A glutamate exposed on a helix, flanked by a leucine and close to an asparagine, marked the site examined here on thiamine-phosphate synthase from Clostridia. The binder was a helical minibinder of 63 residues. All structures were predicted and all outcomes inferred from them; nothing was measured.

Target sequence: MIFRKEYLTLYAVTNRVHAVRESLYDQVKAALSGGVTCVQLREKYMDDDRFLEEAVKLRDLCHSFGVPLIVNDNVNVALEAGADGVHVGQEDADAGEIRKLAGRDFIIGVTAKTVEQAGRACDAGADYMGVGAVFPSPTKKGAIRITKEELRTICGSVDIPAVAIGGVNLENMAELKGCGMAGFAVVSAVFAADDVKAAAAALRGKAEEILREEEMFQEEK

Starting binder: MVSQADHLELVDNANKMNIKDLEKLLKGLEELAKTSEDKLVFEFWAFVVKRIIRRKKKEEAAQ

This is the structural model for those sequences.
Amino acid sequence: MIFRKEYLTLYAVTNRVHAVRESLYDQVKAALSGGVTCVQLREKYMDDDRFLEEAVKLRDLCHSFGVPLIVNDNVNVALEAGADGVHVGQEDADAGEIRKLAGRDFIIGVTAKTVEQAGRACDAGADYMGVGAVFPSPTKKGAIRITKEELRTICGSVDIPAVAIGGVNLENMAELKGCGMAGFAVVSAVFAADDVKAAAAALRGKAEEILREEEMFQEEK
Amino acid sequence: MVSQADHLELVDNANKMNIKDLEKLLKGLEELAKTSEDKLVFEFWAFVVKRIIRRKKKEEAAQ
């Protein structure tokens, strides 16, 4: 699948701790039905055989909605499952080596917390960057915070688009107006909700409202 | 110039092979990983074949 900036509009990241009453599969189906534009599968402690089985099932589900599946960290699982891409940290894997291995039709996202990291991600051939944490997050306590000014500076420093991540929800996402991100990554805001589909739909509508304002700013330049 | 389609073709073919043929394939891939400019590709393919061998052996033991 060829990367498109619009995949970043509402980027849902899974967390198994929220799959209590519903399976992870059913949560992702509900999020897709609500209008998420990209899904990242994140499993920290699952063995590769189980992770691969899950990734194949979720890939088929995401593709039935025309949505890309991104696998977190595990390049081998992503490639074997036929996922659309990976998201990696600065220490996990070299984006340039991933590009050589996977080819041009594989989506590569890289976490960036500084202008220098954003420059390296762009030079290595990443398609997008995840920039965060932009708010406090119950999921990843102790994560380094990125100020709104830092987010804006990072987004403006390179030509690849950014997705803002970390503590993003319906109440705070408008605070990021003017920062230049291409979209919003959400975890608990969608997957911890009582009604995942409805939460995704509300977040999608808010994301689109904010991003229309971003386009108007860029056109005035 | 390996593509994702080439990776998926290897995965599909390896899943259809028996354990003896997979073990021969694995040995060849491991040798290519030592000598080829495409080291990363052959290391990945060896990883996939090892995983498939392990799964097929586990399935035989469960019968």

Each mutant was compared with the parent sequence, the best design up to that point. Substitutions always refer to the binder.

## Mutant 1

In S3E+Q4N+L40I, loop residue Ser3 had grazed target Ala102, Gln4 (helix 1) had hydrogen-bonded to the target Ala83 backbone, and Leu40 (helix 3) had rested on target Glu97. Predicted affinity was far lower. No reliable pose emerged, leaving the cause unresolved.

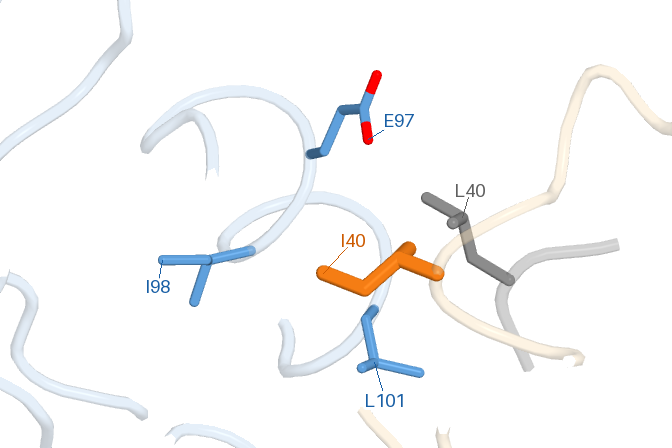
L40I near target Glu97, Ile98 and Leu101, with the old side chain gray, the new one orange and target residues blue. Throughout, dashed lines are the polar contacts of just the one model drawn; the discussion ignores those that don't recur across predictions.

## Mutant 2

S3T+Q4A+F47W changed Ser3 and Gln4 again, along with Phe47 (helix 3), which had lain against target Asn76. It was predicted to bind better and became the parent sequence. Ala4 formed a backbone-to-backbone hydrogen bond with target Ala102, and Trp47 covered target Asp48, Asn76 and Glu80, although binder Phe44 left target Leu101. The small alanine and the broad indole may both have improved the fit.

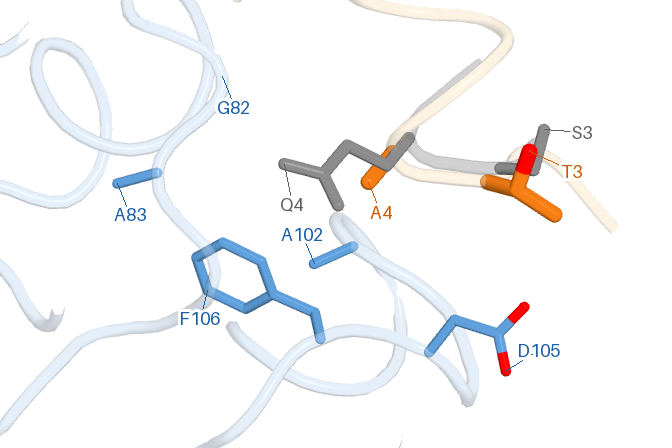
Q4A and S3T with target Ala83, Ala102, Asp105 and Phe106.

## Mutant 3

V11I+L32A+A62K replaced Val11 (helix 1), which had touched target Glu80, and the noncontacting Leu32 (helix 2) and Ala62 (helix 3). The mutant was inferior by the score. Ile11 stayed on target Glu80, but binder Arg51 lost its salt bridge to target Asp49, which may have outweighed small gains elsewhere.

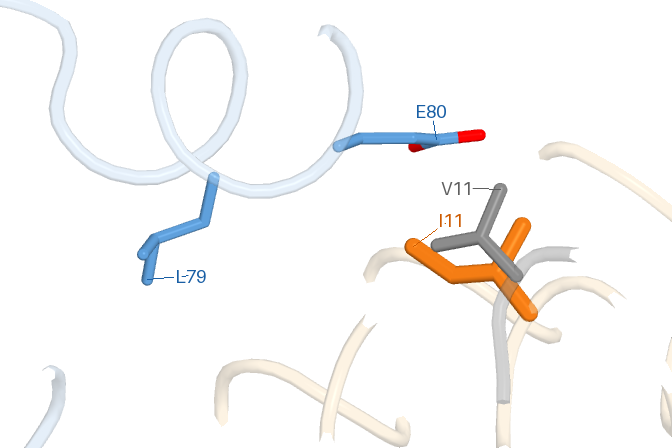
V11I beside target Leu79 and Glu80.

## Mutant 4

V2T+F44L+V48H altered Val2, loosely beside target residues 101–103, and two helix 3 residues: Phe44, on target Asn76, Leu79 and Glu80, and Val48, on Glu80. The set was predicted to destabilize the complex severely. The binder could not be placed confidently; leucine perhaps covered too little of the ring's footprint.

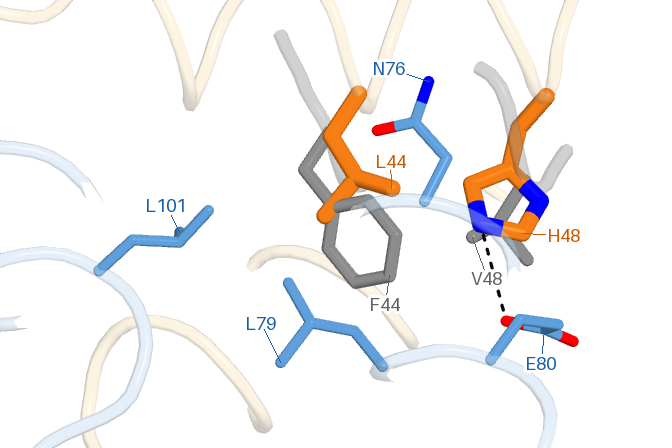
F44L and V48H with target Asn76, Leu79, Glu80 and Leu101.

## Mutant 5

L8T+V11T+V48H put polar residues where Leu8 (helix 1) had met target Gly82 and both valines had met target Glu80. Predicted affinity was essentially unchanged, and the parent sequence was kept. The pose shifted, both threonines disengaged, and binder Ala4 and His7 lost their hydrogen bonds. New contacts from binder Met1 to target Lys100, Ala102 and Gly103 possibly compensated.

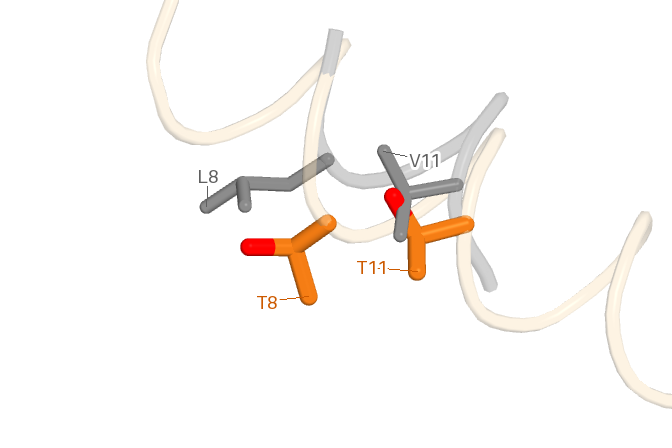
L8T and V11T, with the old binder laid onto the new pose and no target residue near enough to draw.

## Mutant 6

In A4L+W47K+V48L, Ala4 had bonded to the target Ala102 backbone, Trp47 had spanned target Asp48, Asn76 and Glu80, and Val48 had touched Glu80. Binding was predicted to diminish greatly. Leu4 kept its bond and reached target Phe106, and Leu48 stayed on target Glu80, but Lys47 only brushed target Asn76. Losing the indole surface and the bridge from binder Arg51 to target Asp49 probably cost more than new salt bridges returned.

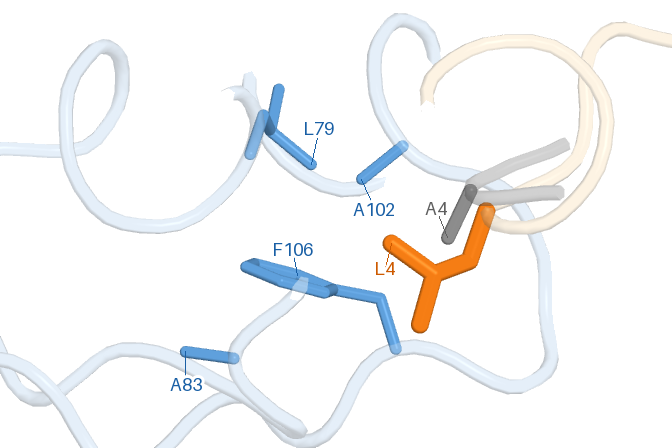
A4L among target Leu79, Ala83, Ala102 and Phe106.

## Mutant 7

L8G+V41I+F44W removed the Leu8 side chain from target Gly82 and enlarged Val41, barely on target Leu101, and Phe44, on target Asn76, Leu79 and Glu80. This mutant was predicted to bind worse. Ile41 and Trp44 both engaged target Leu101, and Trp44 hydrogen-bonded to target Glu80, but the pose moved and binder Ala4 and His7 lost their bonds to the target backbone. The bulkier ring or the helix-weakening glycine could have been responsible.

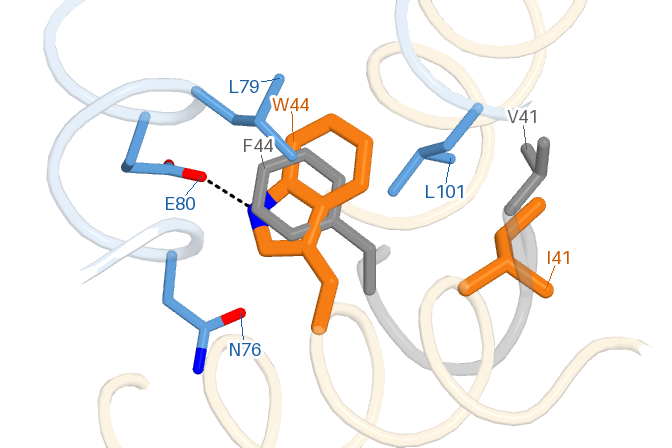
F44W and V41I with target Asn76, Leu79, Glu80 and Leu101.

## Mutant 8

A5S+L40P+W45R changed Leu40, on target Glu97, and two residues without lasting contacts, Ala5 (helix 1) and Trp45 (helix 3). The combination was predicted to stabilize the complex and was carried forward. Ser5 and the binder Ala4 backbone hydrogen-bonded to target Asp105, and Ala4 settled against target Phe106. Pro40 only skimmed target Leu101 and Arg45 stayed clear, suggesting that the gain came from the hydroxyl and backbone meeting the carboxylate.

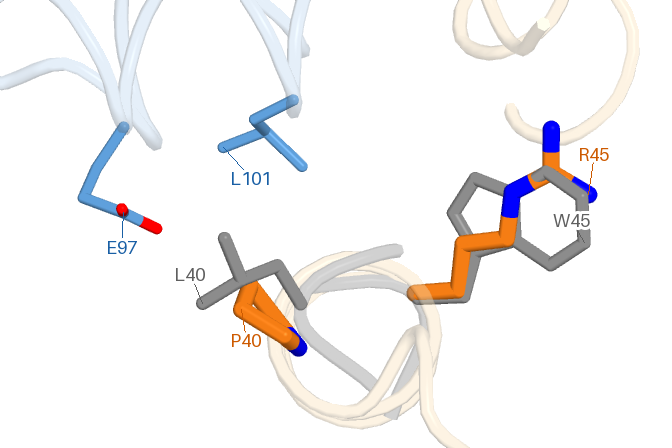
L40P and W45R with target Glu97 and Leu101.

## Mutant 9

T3H+H7Y+V48H replaced Thr3, lightly touching target Ala102, Gly103 and Asp105; His7 (helix 1), lying on target Leu79 and bonded to the Leu101 backbone; and Val48, on target Glu80. It was far inferior by the score. No dependable pose was found, and tyrosine may have been too long to reproduce the histidine's hydrogen bond.

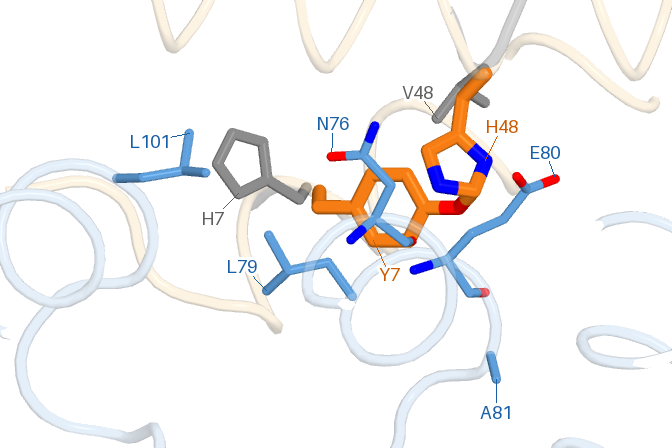
H7Y and V48H, laid onto the earlier design's pose, with target Asn76, Leu79, Glu80 and Leu101.

## Mutant 10

V11I+L32A+R54K altered Val11, on target Glu80, the noncontacting Leu32, and Arg54 (helix 3), which had paired with target Asp49. Predicted affinity was higher, making this the new parent sequence. Ile11 remained on target Glu80 and Lys54 disengaged. Binder Arg55 now bridged to target Glu80, Val2 bonded to the target Gly103 backbone, and Phe44 regained target Leu101, while Trp47 and Arg51 gave up some packing. Since V11I+L32A had also appeared in mutant 3, the benefit apparently depended on the accompanying changes.

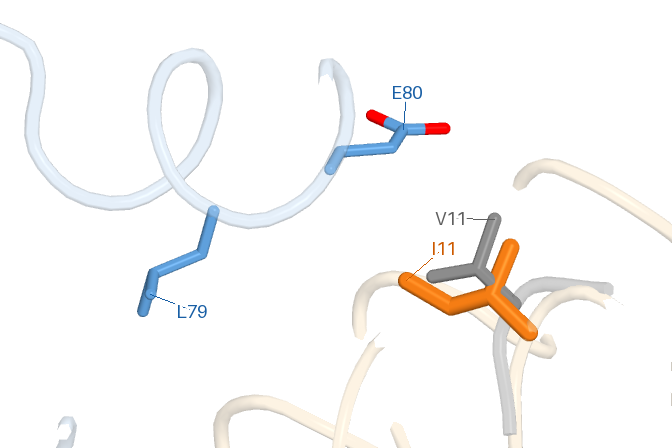
V11I next to target Leu79 and Glu80.

## Mutant 11

In I11L+F44I+R55M, Ile11 had touched target Glu80, Arg55 had paired with it, and Phe44 had covered target Asn76, Leu79 and Leu101. The mutant was predicted to bind much worse. Its placement was uncertain, plausibly because a flat ring and a positive charge were removed together.

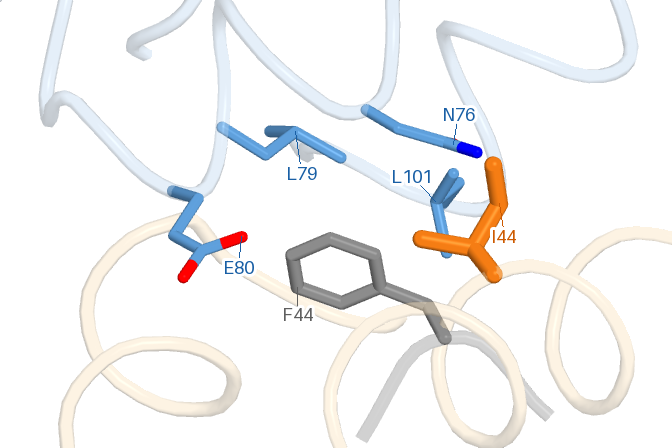
F44I with target Asn76, Leu79, Glu80 and Leu101.

## Mutant 12

A4L+V41M+F44Y enlarged Ala4, set against target Ala102, Asp105 and Phe106, plus Val41 and Phe44, which had shared target Leu101. Predicted affinity fell sharply. No convincing complex formed in the model; crowding, or a hydroxyl pressed against the target leucines, might account for this.

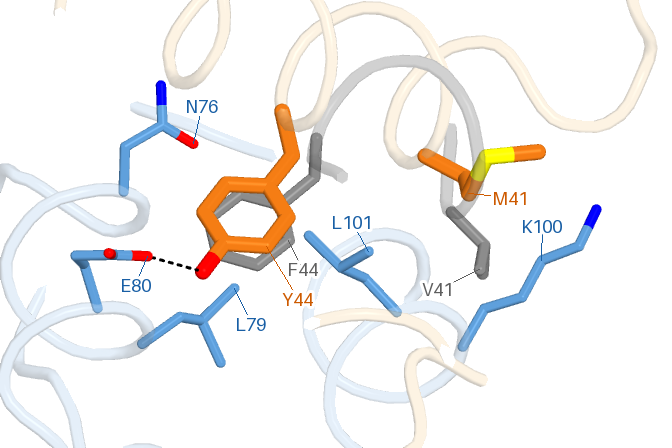
F44Y and V41M with target Asn76, Leu79, Lys100 and Leu101.

## Mutant 13

A4E+P40L+F44A changed Ala4, beside target Asp105, Pro40, at the edge of target Leu101, and Phe44, over target Asn76, Leu79 and Leu101. Marked destabilization of the complex was predicted. The pose was undefined. Glu4 could have repelled target Asp105, and Ala44 would have left the leucines uncovered.

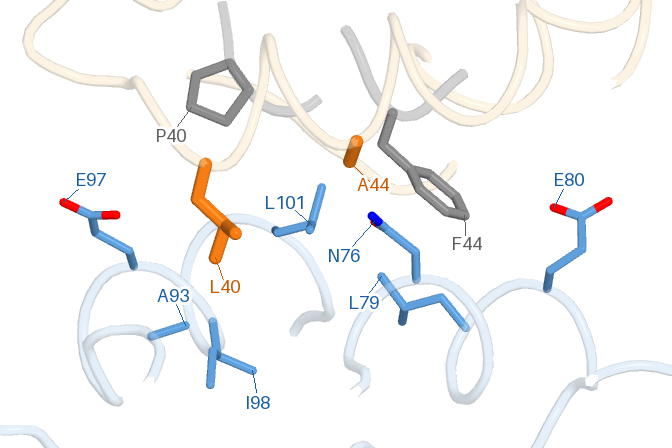
F44A and P40L with target Asn76, Leu79, Glu97 and Leu101.

## Mutant 14

F44Y+W47A+R55K substituted the two rings that had shared target Asn76, and the arginine paired with target Glu80. By the score, it was greatly inferior. No trustworthy pose remained, consistent with a loss of indole packing, though the other substitutions may have contributed.

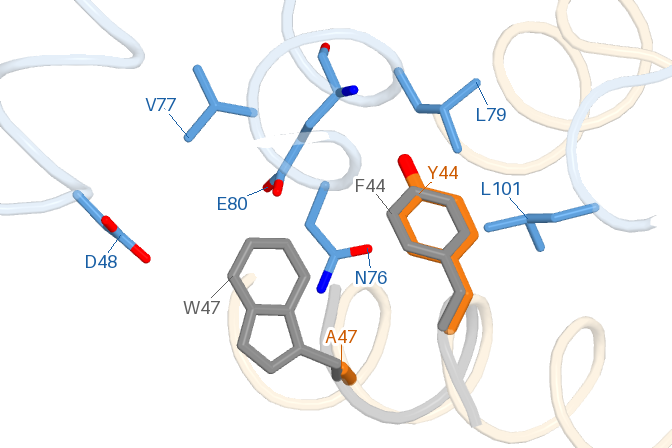
F44Y and W47A with target Asn76, Leu79, Glu80 and Leu101.

## Mutant 15

In S5H+H7V+R51N, Ser5 had hydrogen-bonded to target Asp105, His7 to the target Leu101 backbone, and Arg51 (helix 3) had bridged target Asp49 and Glu80. The substitutions were predicted to diminish binding substantially. The binder docked differently, with His5 at target Glu215, Val7 at target Arg4 and Asn51 at target His63, presumably because its polar anchors were gone.

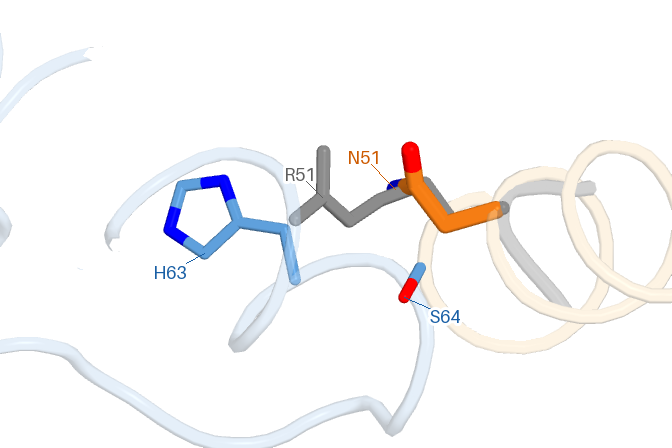
R51N near target His63 and Ser64, with the old binder laid onto the new pose.

## Mutant 16

T3D+I11M+P40V replaced Thr3, lightly touching target Asp105 and its neighbors, Ile11, on target Glu80, and Pro40, grazing target Leu101. Much worse binding was predicted. The model settled on no clear pose; repulsion between Asp3 and target Asp105 was one possible cause.

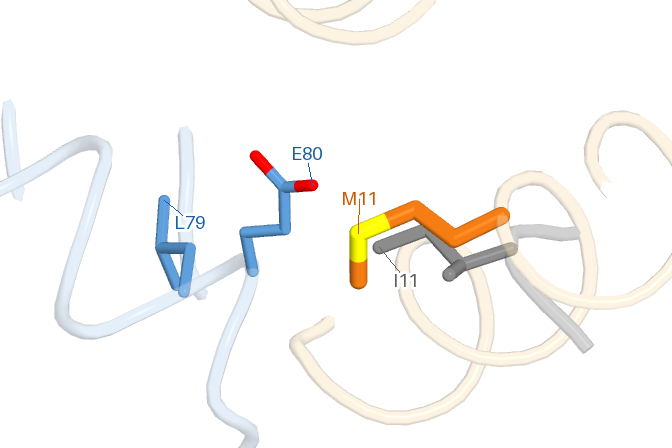
I11M beside target Leu79 and Glu80.

## Mutant 17

F44Y+W47F+R51Y exchanged both rings over target Asn76 and the arginine linking target Asp49 and Glu80. Predicted affinity dropped steeply. The arrangement was unreliable, perhaps partly because neutral tyrosine could not replace the salt bridges.

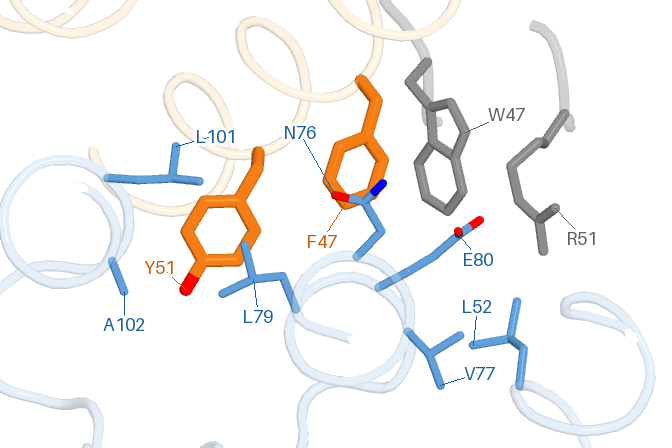
W47F and R51Y with target Leu52, Asn76, Leu79 and Glu80.

## Mutant 18

S5I+R51K+R55N changed Ser5, bonded to target Asp105, and both arginines facing target Glu80. It was predicted to destabilize the complex strongly. No credible pose resulted. Isoleucine lacked the hydroxyl, asparagine lacked the charge, and lysine may have spanned neighboring carboxylates less well than arginine.

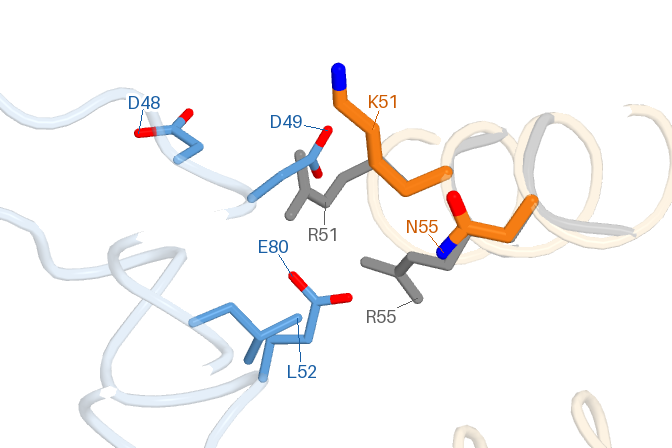
R51K and R55N, laid onto the earlier design's pose, with target Asp48, Asp49, Leu52 and Glu80.

## Final design

Mutant 10, carrying S3T+Q4A+A5S+V11I+L32A+L40P+W45R+F47W+R54K, was the best overall. It had a confidently modelled interface and was predicted to bind far better than the starting design.

Final binder: MVTASDHLELIDNANKMNIKDLEKLLKGLEEAAKTSEDKPVFEFRAWVVKRIIKRKKKEEAAQ

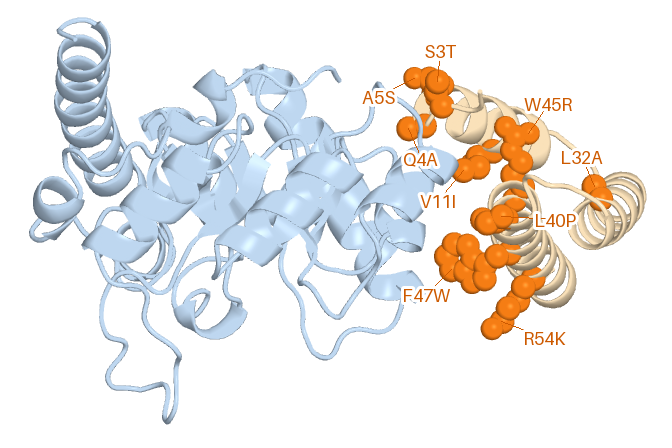
The final complex, with the target pale blue, the binder pale orange and side chains differing from the start as orange spheres.

Because substitutions always came in groups, individual preferences remained inferences. On binder helix 3, the predictions favored Phe44 over target Asn76, Leu79 and Leu101, a broad Trp47 over target Asn76 and Glu80, and Arg51 and Arg55 against the acidic patch of target Asp49 and Glu80. At the binder's N-terminus, they favored backbone hydrogen bonds from Val2 and a small Ala4 to target Gly103 and Ala102, a Ser5 hydroxyl for target Asp105, and His7 for the target Leu101 backbone. Aliphatic side chains at binder positions 8, 11, 41 and 48 completed the packing, although polar residues at 8, 11 and 48 were tolerated together in a shifted pose. The predictions argued against replacing Phe44, even with another aromatic, shrinking Trp47, exchanging His7 or the two arginines, and placing bulk at position 4 or acidic side chains near target Asp105.